Scientist: What is the target?

Colleague: A bacterial protein, a putative glyoxalase/bleomycin resistance protein/dioxygenase, possibly just one domain of it. The site combines strands bearing aromatic and aliphatic side chains with neighbouring loops and both ends of the chain.

Scientist: The binder is a nanobody, and numbering runs sequentially along each chain.

The target is: MTLQDVSHGMINWSELMTTDPARARAFYGELLGWTFEDYPSCGCQYAIVKVGERVIGGIMDMPPEALELGAPPNWGCYITVDDVDVTVDKAKALGAQAIIEPRNIPEVGRFAVIRDPQGAVISFISYGMVR

The starting nanobody is: QVQLVESGGGLVQAGGSLRLSCGASGTILIIVSMGWYRQASGKQRELVASIDIRGETEYADSVKGRFTISRDNAKNTVYLQMNSLKPEDTAVYYCKANGAVGIHAGPYWGQGTQVTVSS

The predicted pose of the binder on its target:
Amino acid sequence: MTLQDVSHGMINWSELMTTDPARARAFYGELLGWTFEDYPSCGCQYAIVKVGERVIGGIMDMPPEALELGAPPNWGCYITVDDVDVTVDKAKALGAQAIIEPRNIPEVGRFAVIRDPQGAVISFISYGMVR
Amino acid sequence: QVQLVESGGGLVQAGGSLRLSCGASGTILIIVSMGWYRQASGKQRELVASIDIRGETEYADSVKGRFTISRDNAKNTVYLQMNSLKPEDTAVYYCKANGAVGIHAGPYWGQGTQVTVSS
């Protein structure tokens, strides 16, 4: 088994948020030969995406919050950082806007979402038990 | 999918020691924390000790000072050093790992290993 690199600044996960995960799986399965494995981790539908034996990311439904903001279906990623709060403060000083301020996610770690100065959206995460 | 394999259980006299180990194998994901729970006959499963990816630990009051949890980050393996064992430590010990993909938690459990402490 190979541990995923969680060093500060590394992209650790790719994820599609979509309005129809079943149709997305059919599309990418046909287009790219991707295969899928259900991940029963939450009260939601989540598919692990595989190329052969390699896990490369996930597919899930758009969260209601994203739909309310008018976000389109999109591929995004998570960047691991040492300290989400410090990173978001620095991002703001560099011209970014917080979309989701730093918050704890039980059993996972601390998470935030920003819009960079050119309008691109990216997520930051620091893994570890939070209290 | 992650599989957890426990080892190191067995029969030991009171006052003795055992070292449990648990290795995670399988798919690539972040193992946020690993730890040990135990279940004595007729009782509910309870936390014994846990350690997270940053080295933060938690212990049940009943084992503090006697048990030590440690983690080998390179091998995704957790160890529980159990010293000064008492008959009330008799239980099935289960390894637990809290995995994550992105922000989505996924707990995994081992099959358990019996620890029996004779008086």
């Amino acid at each position: 088994m190979t541990l995923q690199d969680v060093s500060h600044g590394m992209i650790n996960w790719s994820e599609l948020m979509t309005t129809d995960p079943a149709r997305a799986r059919a599309f990418y399965g046909e287009l790219l030969g991707w295969t899928f494995e259900d991940y029963p981790s939450c009260g939601c539908q989540y598919a692990i995406v595989k190329v052969g034996e390699r896990v490369i990311g996930g597919i899930m439904d758009m969260p209601p919050e994203a739909l309310e903001l008018g976000a389109p279906p999109n591929w995004g990623c998570y960047i691991t950082v040492d300290d989400v709060d410090v990173t978001v403060d620095k991002a703001k000083a560099l011209g970014a806007q917080a979309i989701i301020e730093p918050r704890n996610i039980p059993e996972v770690g601390r998470f935030a979402v920003i819009r960079d100065p050119q309008g691109a959206v990216i997520s930051f995460i620091s893994y570890g038990m939070v209290r | 999918q992650v599989q957890l394999v426990e080892s190191g259980g067995g029969l030991v006299q009171a006052g003795g020691s055992l070292r449990l180990s648990c290795g995670a194998s399988g798919t690539i994901l972040i193992i946020v924390s690993m730890g040990w729970y135990r279940q004595a006959s007729g009782k509910q499963r309870e936390l014994v000790a846990s350690i997270d990816i940053r080295g933060e630990t938690e212990y049940a009051d009943s084992v503090k000072g006697r048990f030590t949890i440690s983690r080998d980050n390179a091998k995704n393996t957790v160890y529980l050093q159990m010293n000064s064992l008492k008959p009330e430590d008799t239980a099935v010990y289960y390894c637990k790992a809290n995995g994550a993909v992105g922000i989505h938690a996924g707990p995994y459990w081992g099959q358990g290993t019996q620890v029996t402490v004779s008086s």

What are we judging by?

Colleague: Every structure and every verdict on binding is computed, not measured. Each nanobody variant is compared with the reference, the best design so far.

Scientist: What does V32->T do in CDR1?

Colleague: Predicted affinity falls. Valine lies against target V108, Y127 and G128. Threonine keeps the first two and hydrogen-bonds to the target's E107 backbone, but the G128 contact goes, as does a backbone bond from binder G106 to target Y39. The hydroxyl may not repay the cost of sitting in a nonpolar spot.

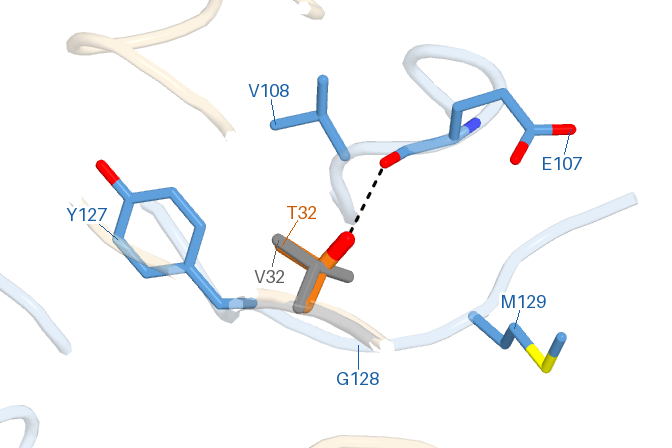
V32->T beside target E107, V108, Y127 and G128, with the old side chain gray, the new one orange and target residues blue. These views use one predicted model apiece and draw its polar contacts as dashes; the description keeps to bonds found in a majority of the models.

Scientist: And R54->N in CDR2?

Colleague: It scores far below the reference. Arginine hydrogen-bonds to target S126 and the backbones of D82 and Y127. Asparagine is shorter and uncharged, so it may not reach those partners, but the variant has no reliable pose to check that against.

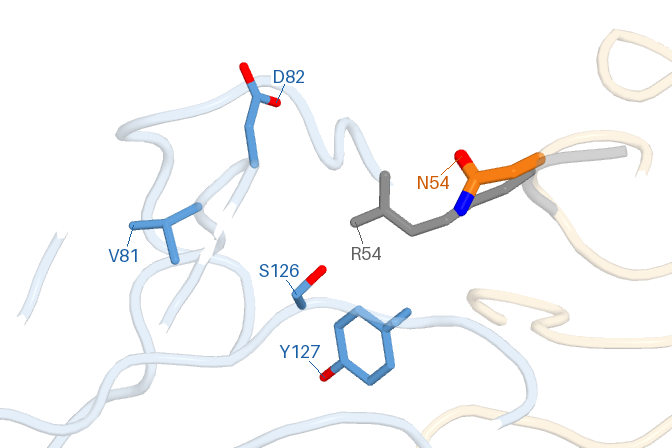
R54->N laid onto the reference pose, near target V81, D82, S126 and Y127.

Scientist: How about I28->T + I30->N + V101->L + G102->F?

Colleague: Predicted affinity drops sharply. In CDR1, I28 only grazes the target, while I30 rests on its Q4, V6 and Y127. In CDR3, V101 nestles among target W13, Y39, Y46 and I48, and G102 bonds through its backbone to Y127. Enlarging both could crowd the site, though the new placement is uncertain and no single mutation can be blamed.

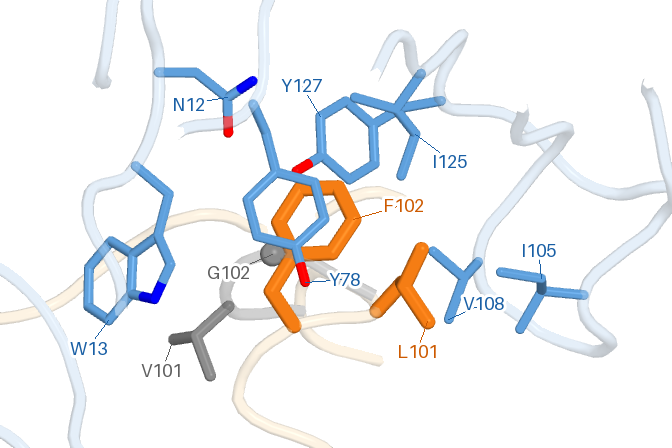
V101->L and G102->F laid onto the reference pose, near target W13, Y78 and Y127.

Scientist: What of E58->K + G102->L + A105->H?

Colleague: That ranks much lower. Binder E58 forms a salt bridge with target R131, which lysine would be expected to repel. G102 and A105, whose backbones bond to target Y127 and S41, both gain bulk. Any of these could hurt, and the model finds no convincing arrangement to tell them apart.

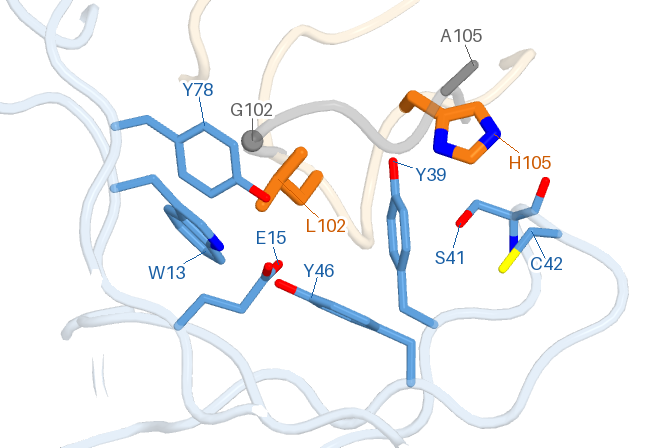
G102->L and A105->H laid onto the reference pose, near target W13, Y39, S41 and Y78.

Scientist: What about G106->A in CDR3?

Colleague: Predicted affinity rises, and this becomes the reference. Glycine's backbone bond to target Y39 gives way to alanine packing against that tyrosine, while binder I28 settles onto target L3. The methyl plausibly adds nonpolar contact and restrains the loop.

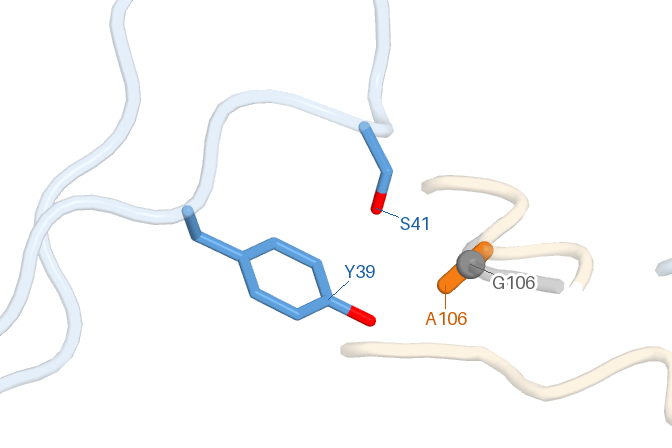
G106->A beside target Y39 and S41.

Scientist: And next door, A105->P?

Colleague: It scores level with the reference and is not adopted. Alanine here now only brushes the target. Proline leans on target V108 and makes a backbone bond to Y39, while binder I28 trades target L3 for M1. The ring appears to fit, with no net benefit.

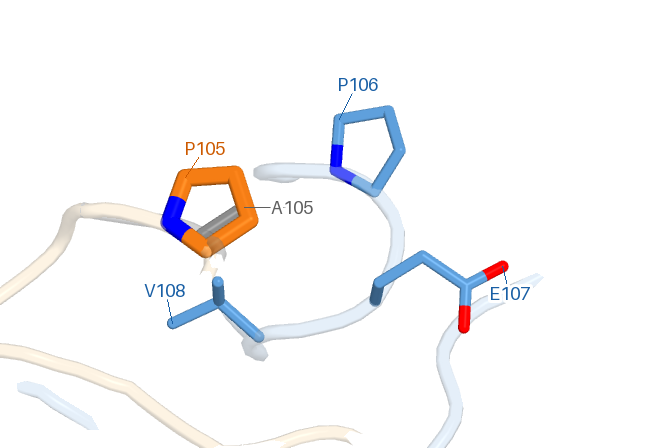
A105->P beside target P106, E107 and V108.

Scientist: How does K96->R + A100->S + A106->G fare in CDR3?

Colleague: It is expected to reduce affinity. Arginine preserves lysine's salt bridge with target E107, but serine loosens alanine's hold on V108 and Y127. Glycine swaps the packing on target Y39 for a backbone bond again, undoing the earlier mutation. Lost nonpolar contact is a likely cause, despite a few new contacts elsewhere.

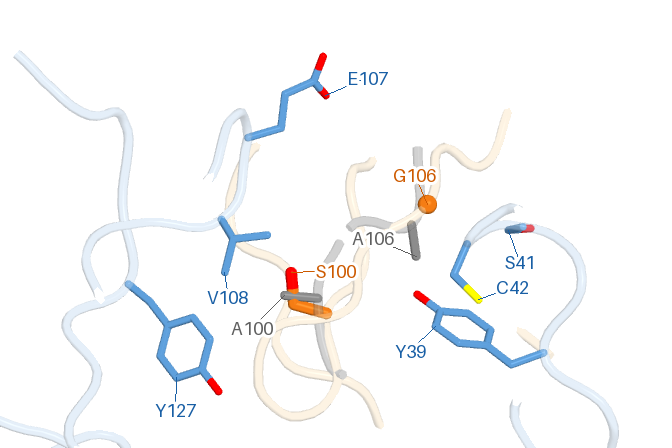
A100->S and A106->G near target Y39, V108 and Y127.

Scientist: What happens with L29->F + S33->I + G99->Q + A105->P?

Colleague: It scores above the reference, and all four carry forward. In CDR1, leucine touches target Y39, whereas phenylalanine spreads over W13, I48 and V55, a hydrophobic patch suited to a ring. I33 keeps serine's contact with target M129 and adds E107. Q99 just skims target Y39, and P105 again meets V108. Since proline alone makes no difference, the broader CDR1 packing is a reasonable explanation, though it is not isolated.

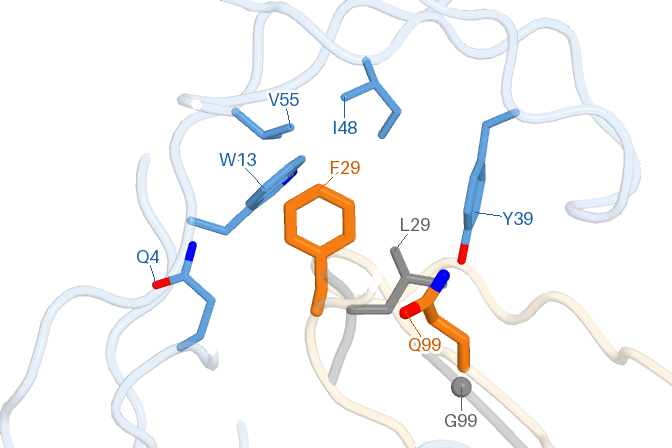
L29->F and G99->Q near target W13, Y39, I48 and V55.

Scientist: And I28->Y + I53->T + R54->G + T57->V?

Colleague: Predicted affinity holds about steady, so the reference stays. Y28 goes beyond isoleucine's faint contact, packing on target M1 and V55 and hydrogen-bonding to K50. In CDR2, T53 eases off target Y127, G54 forfeits arginine's bonds, and V57 loses a marginal touch on R131. Gains may offset losses. Evidently R54 is dispensable in this setting, so missing bonds may not fully explain the asparagine result.

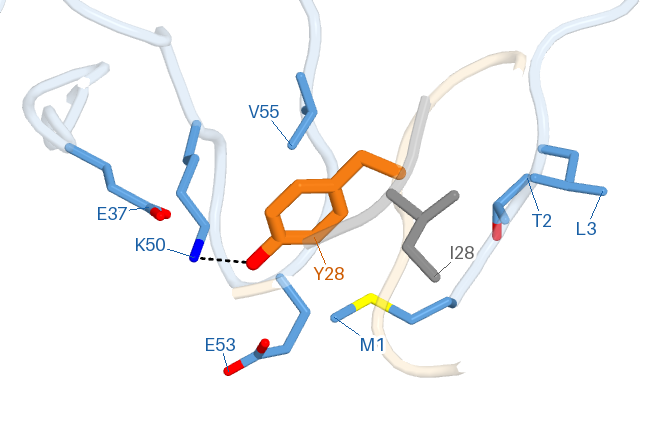
I28->Y near target M1, K50 and V55.

Scientist: What does I53->F + T57->E + G102->Y give?

Colleague: A steep fall in predicted affinity. F53 keeps target Y127 and adds V6, while E57, like threonine, hardly meets R131. Y102 presses against target W13 and Y78, but glycine's backbone bond to Y127 disappears, and binder F29 leaves target V55. I suspect the large ring keeps CDR3 from seating as before.

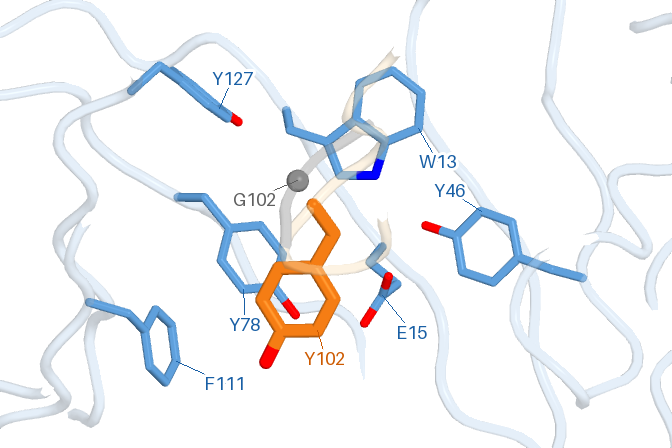
G102->Y among target W13, Y78 and Y127.

Scientist: How about V32->L + S50->D + I53->S?

Colleague: It ranks far lower. L32 retains target V108 and Y127 but loses G128, and S53 gives up isoleucine's contact with Y127. D50 forms a salt bridge with target R131 where serine merely grazed M129, yet binder D52 loses its contact with G128 and its bond to the M129 backbone. The new charge pair seems unable to offset a disturbed fit along the target's tail.

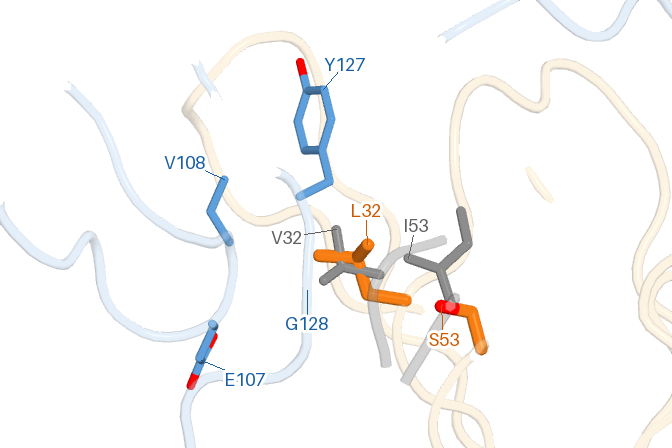
V32->L and I53->S near target V108, Y127 and G128.

Scientist: And I33->T + G102->Q + I103->L?

Colleague: This scores below the reference. T33 keeps target M129 but drops E107, and L103 matches isoleucine's contacts with Y78, I105 and F111. Q102 hydrogen-bonds to target E15 and Y78 in place of the backbone bond to Y127, and takes up Y46 as binder H104 loses it. Even a side chain that finds partners here may displace its neighbours.

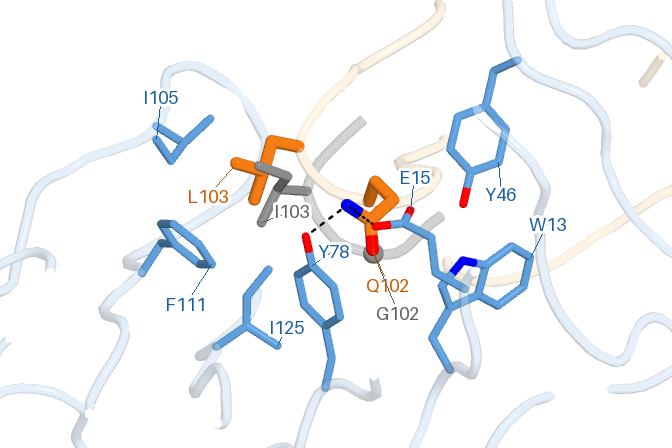
G102->Q and I103->L among target E15, Y46, Y78, I105 and F111.

Scientist: What about E58->V + A106->P + Y108->Q?

Colleague: Predicted affinity declines. V58 sits more firmly on target M129 than glutamate does, proline keeps alanine's packing on Y39, and Q108 loses tyrosine's light touch there. CDR1 contacts also shift: binder I28 gains some, while T27 releases target E37 and F29 releases V55. These changes offer no clear cause.

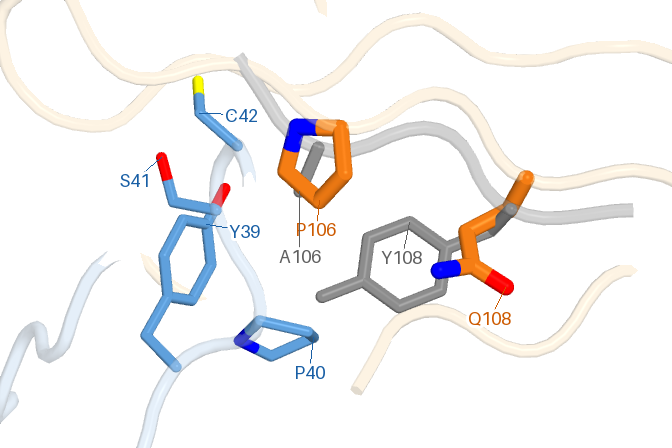
A106->P and Y108->Q near target Y39, P40 and S41.

Scientist: How does E56->D + N98->S + P107->L come out?

Colleague: It is expected to enhance affinity and becomes the reference. D56 stays at the fringe of target M129. In CDR3, S98 keeps asparagine's packing on target E107 and adds a hydrogen bond to its backbone. L107 also lies against that glutamate, whereas proline only grazes S41. A closer grip on the target's E107 loop may explain the gain, although binder T27 loses target E37.

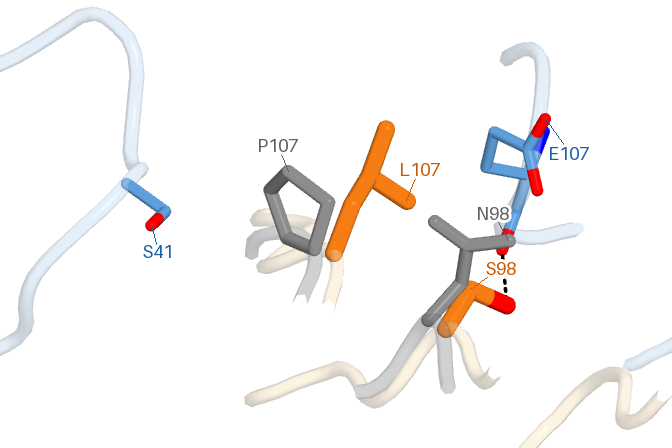
N98->S and P107->L near target S41 and E107.

Scientist: And I30->A?

Colleague: Predicted affinity is essentially unchanged, and isoleucine stays. Alanine loses the packing on target V6 and Y127, while binder E58 picks up M129. The lost contacts apparently contribute little.

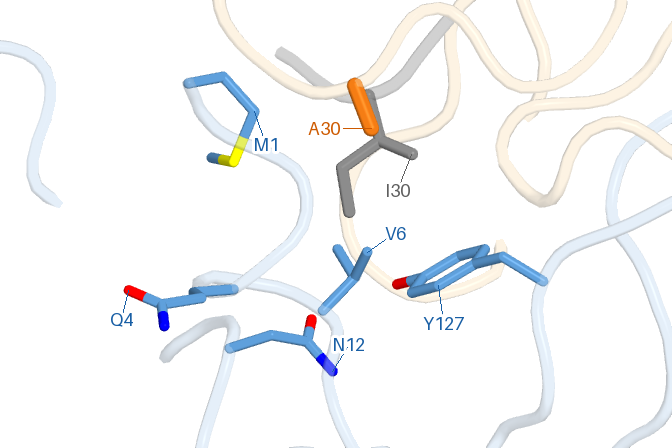
I30->A near target Q4, V6 and Y127.

Scientist: What of I53->L + H104->Y + P105->M + L107->Y?

Colleague: It scores far below the reference. L53 keeps target Y127 but loses V6. Y104 retains target Y46 and M60 and adds C42, but lacks histidine's bonds to E15 and Y39. M105 adds target P106 to V108, and Y107 stays on E107. Binder S98, Q99 and G102 all lose hydrogen bonds, suggesting that the bulkier CDR3 sits differently.

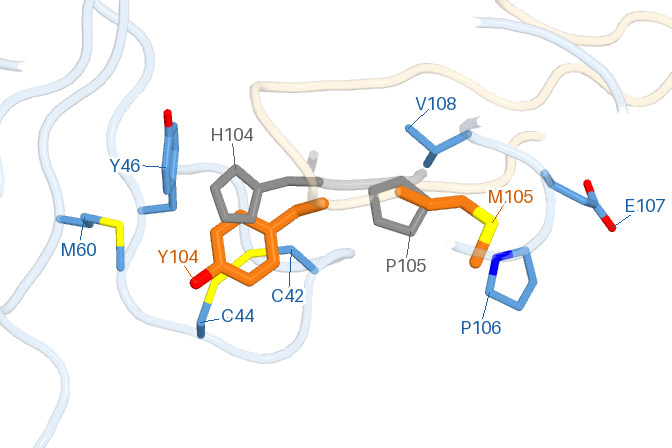
H104->Y and P105->M near target C42, Y46, M60, P106 and V108.

Scientist: Which design is best overall?

Colleague: The one carrying L29->F + S33->I + E56->D + N98->S + G99->Q + A105->P + G106->A + P107->L. It ranks far above the start, with a confidently predicted interface.

Its sequence is: QVQLVESGGGLVQAGGSLRLSCGASGTIFIIVIMGWYRQASGKQRELVASIDIRGDTEYADSVKGRFTISRDNAKNTVYLQMNSLKPEDTAVYYCKASQAVGIHPALYWGQGTQVTVSS

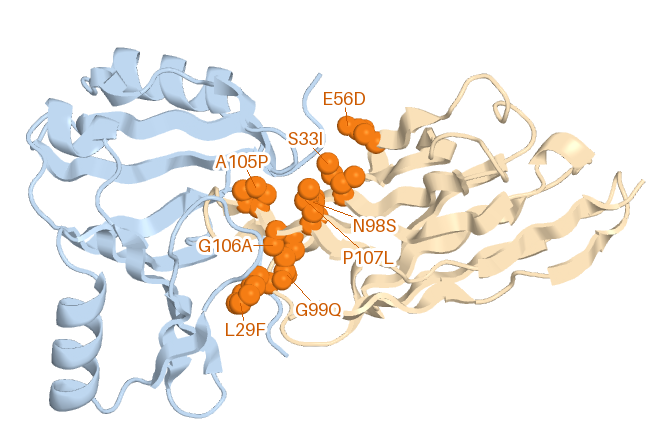
The whole final complex, with the target pale blue, the binder pale orange and side chains that differ from the start as orange spheres.

Scientist: So what does this target want from a binder?

Colleague: The predictions favor close nonpolar packing around a compact CDR3. Binder V101 fits among target W13, Y39, Y46 and I48, I103 meets Y78, I105 and F111, and H104 supplies a polar bond to E15. Between them, glycine suits position 102: every variant replacing it ranks lower, though always alongside other mutations.

Small hydrophobic side chains are favored at binder 32 and 100, against target V108 and Y127, and at 106, against Y39. Support for aromatic F29 on the target's W13 patch, and for I33, S98 and L107 around its E107, comes only from combined mutations. Binder K96 pairs with that glutamate, and D52 and R54 bond to the target's tail, whereas I30 can shrink without predicted cost.

The predictions argue against threonine at 32, asparagine at 54 and, more tentatively, bulk at 102 or 104. They also caution against gaining a contact at the expense of the backbone hydrogen bonds along target Y127 to M129.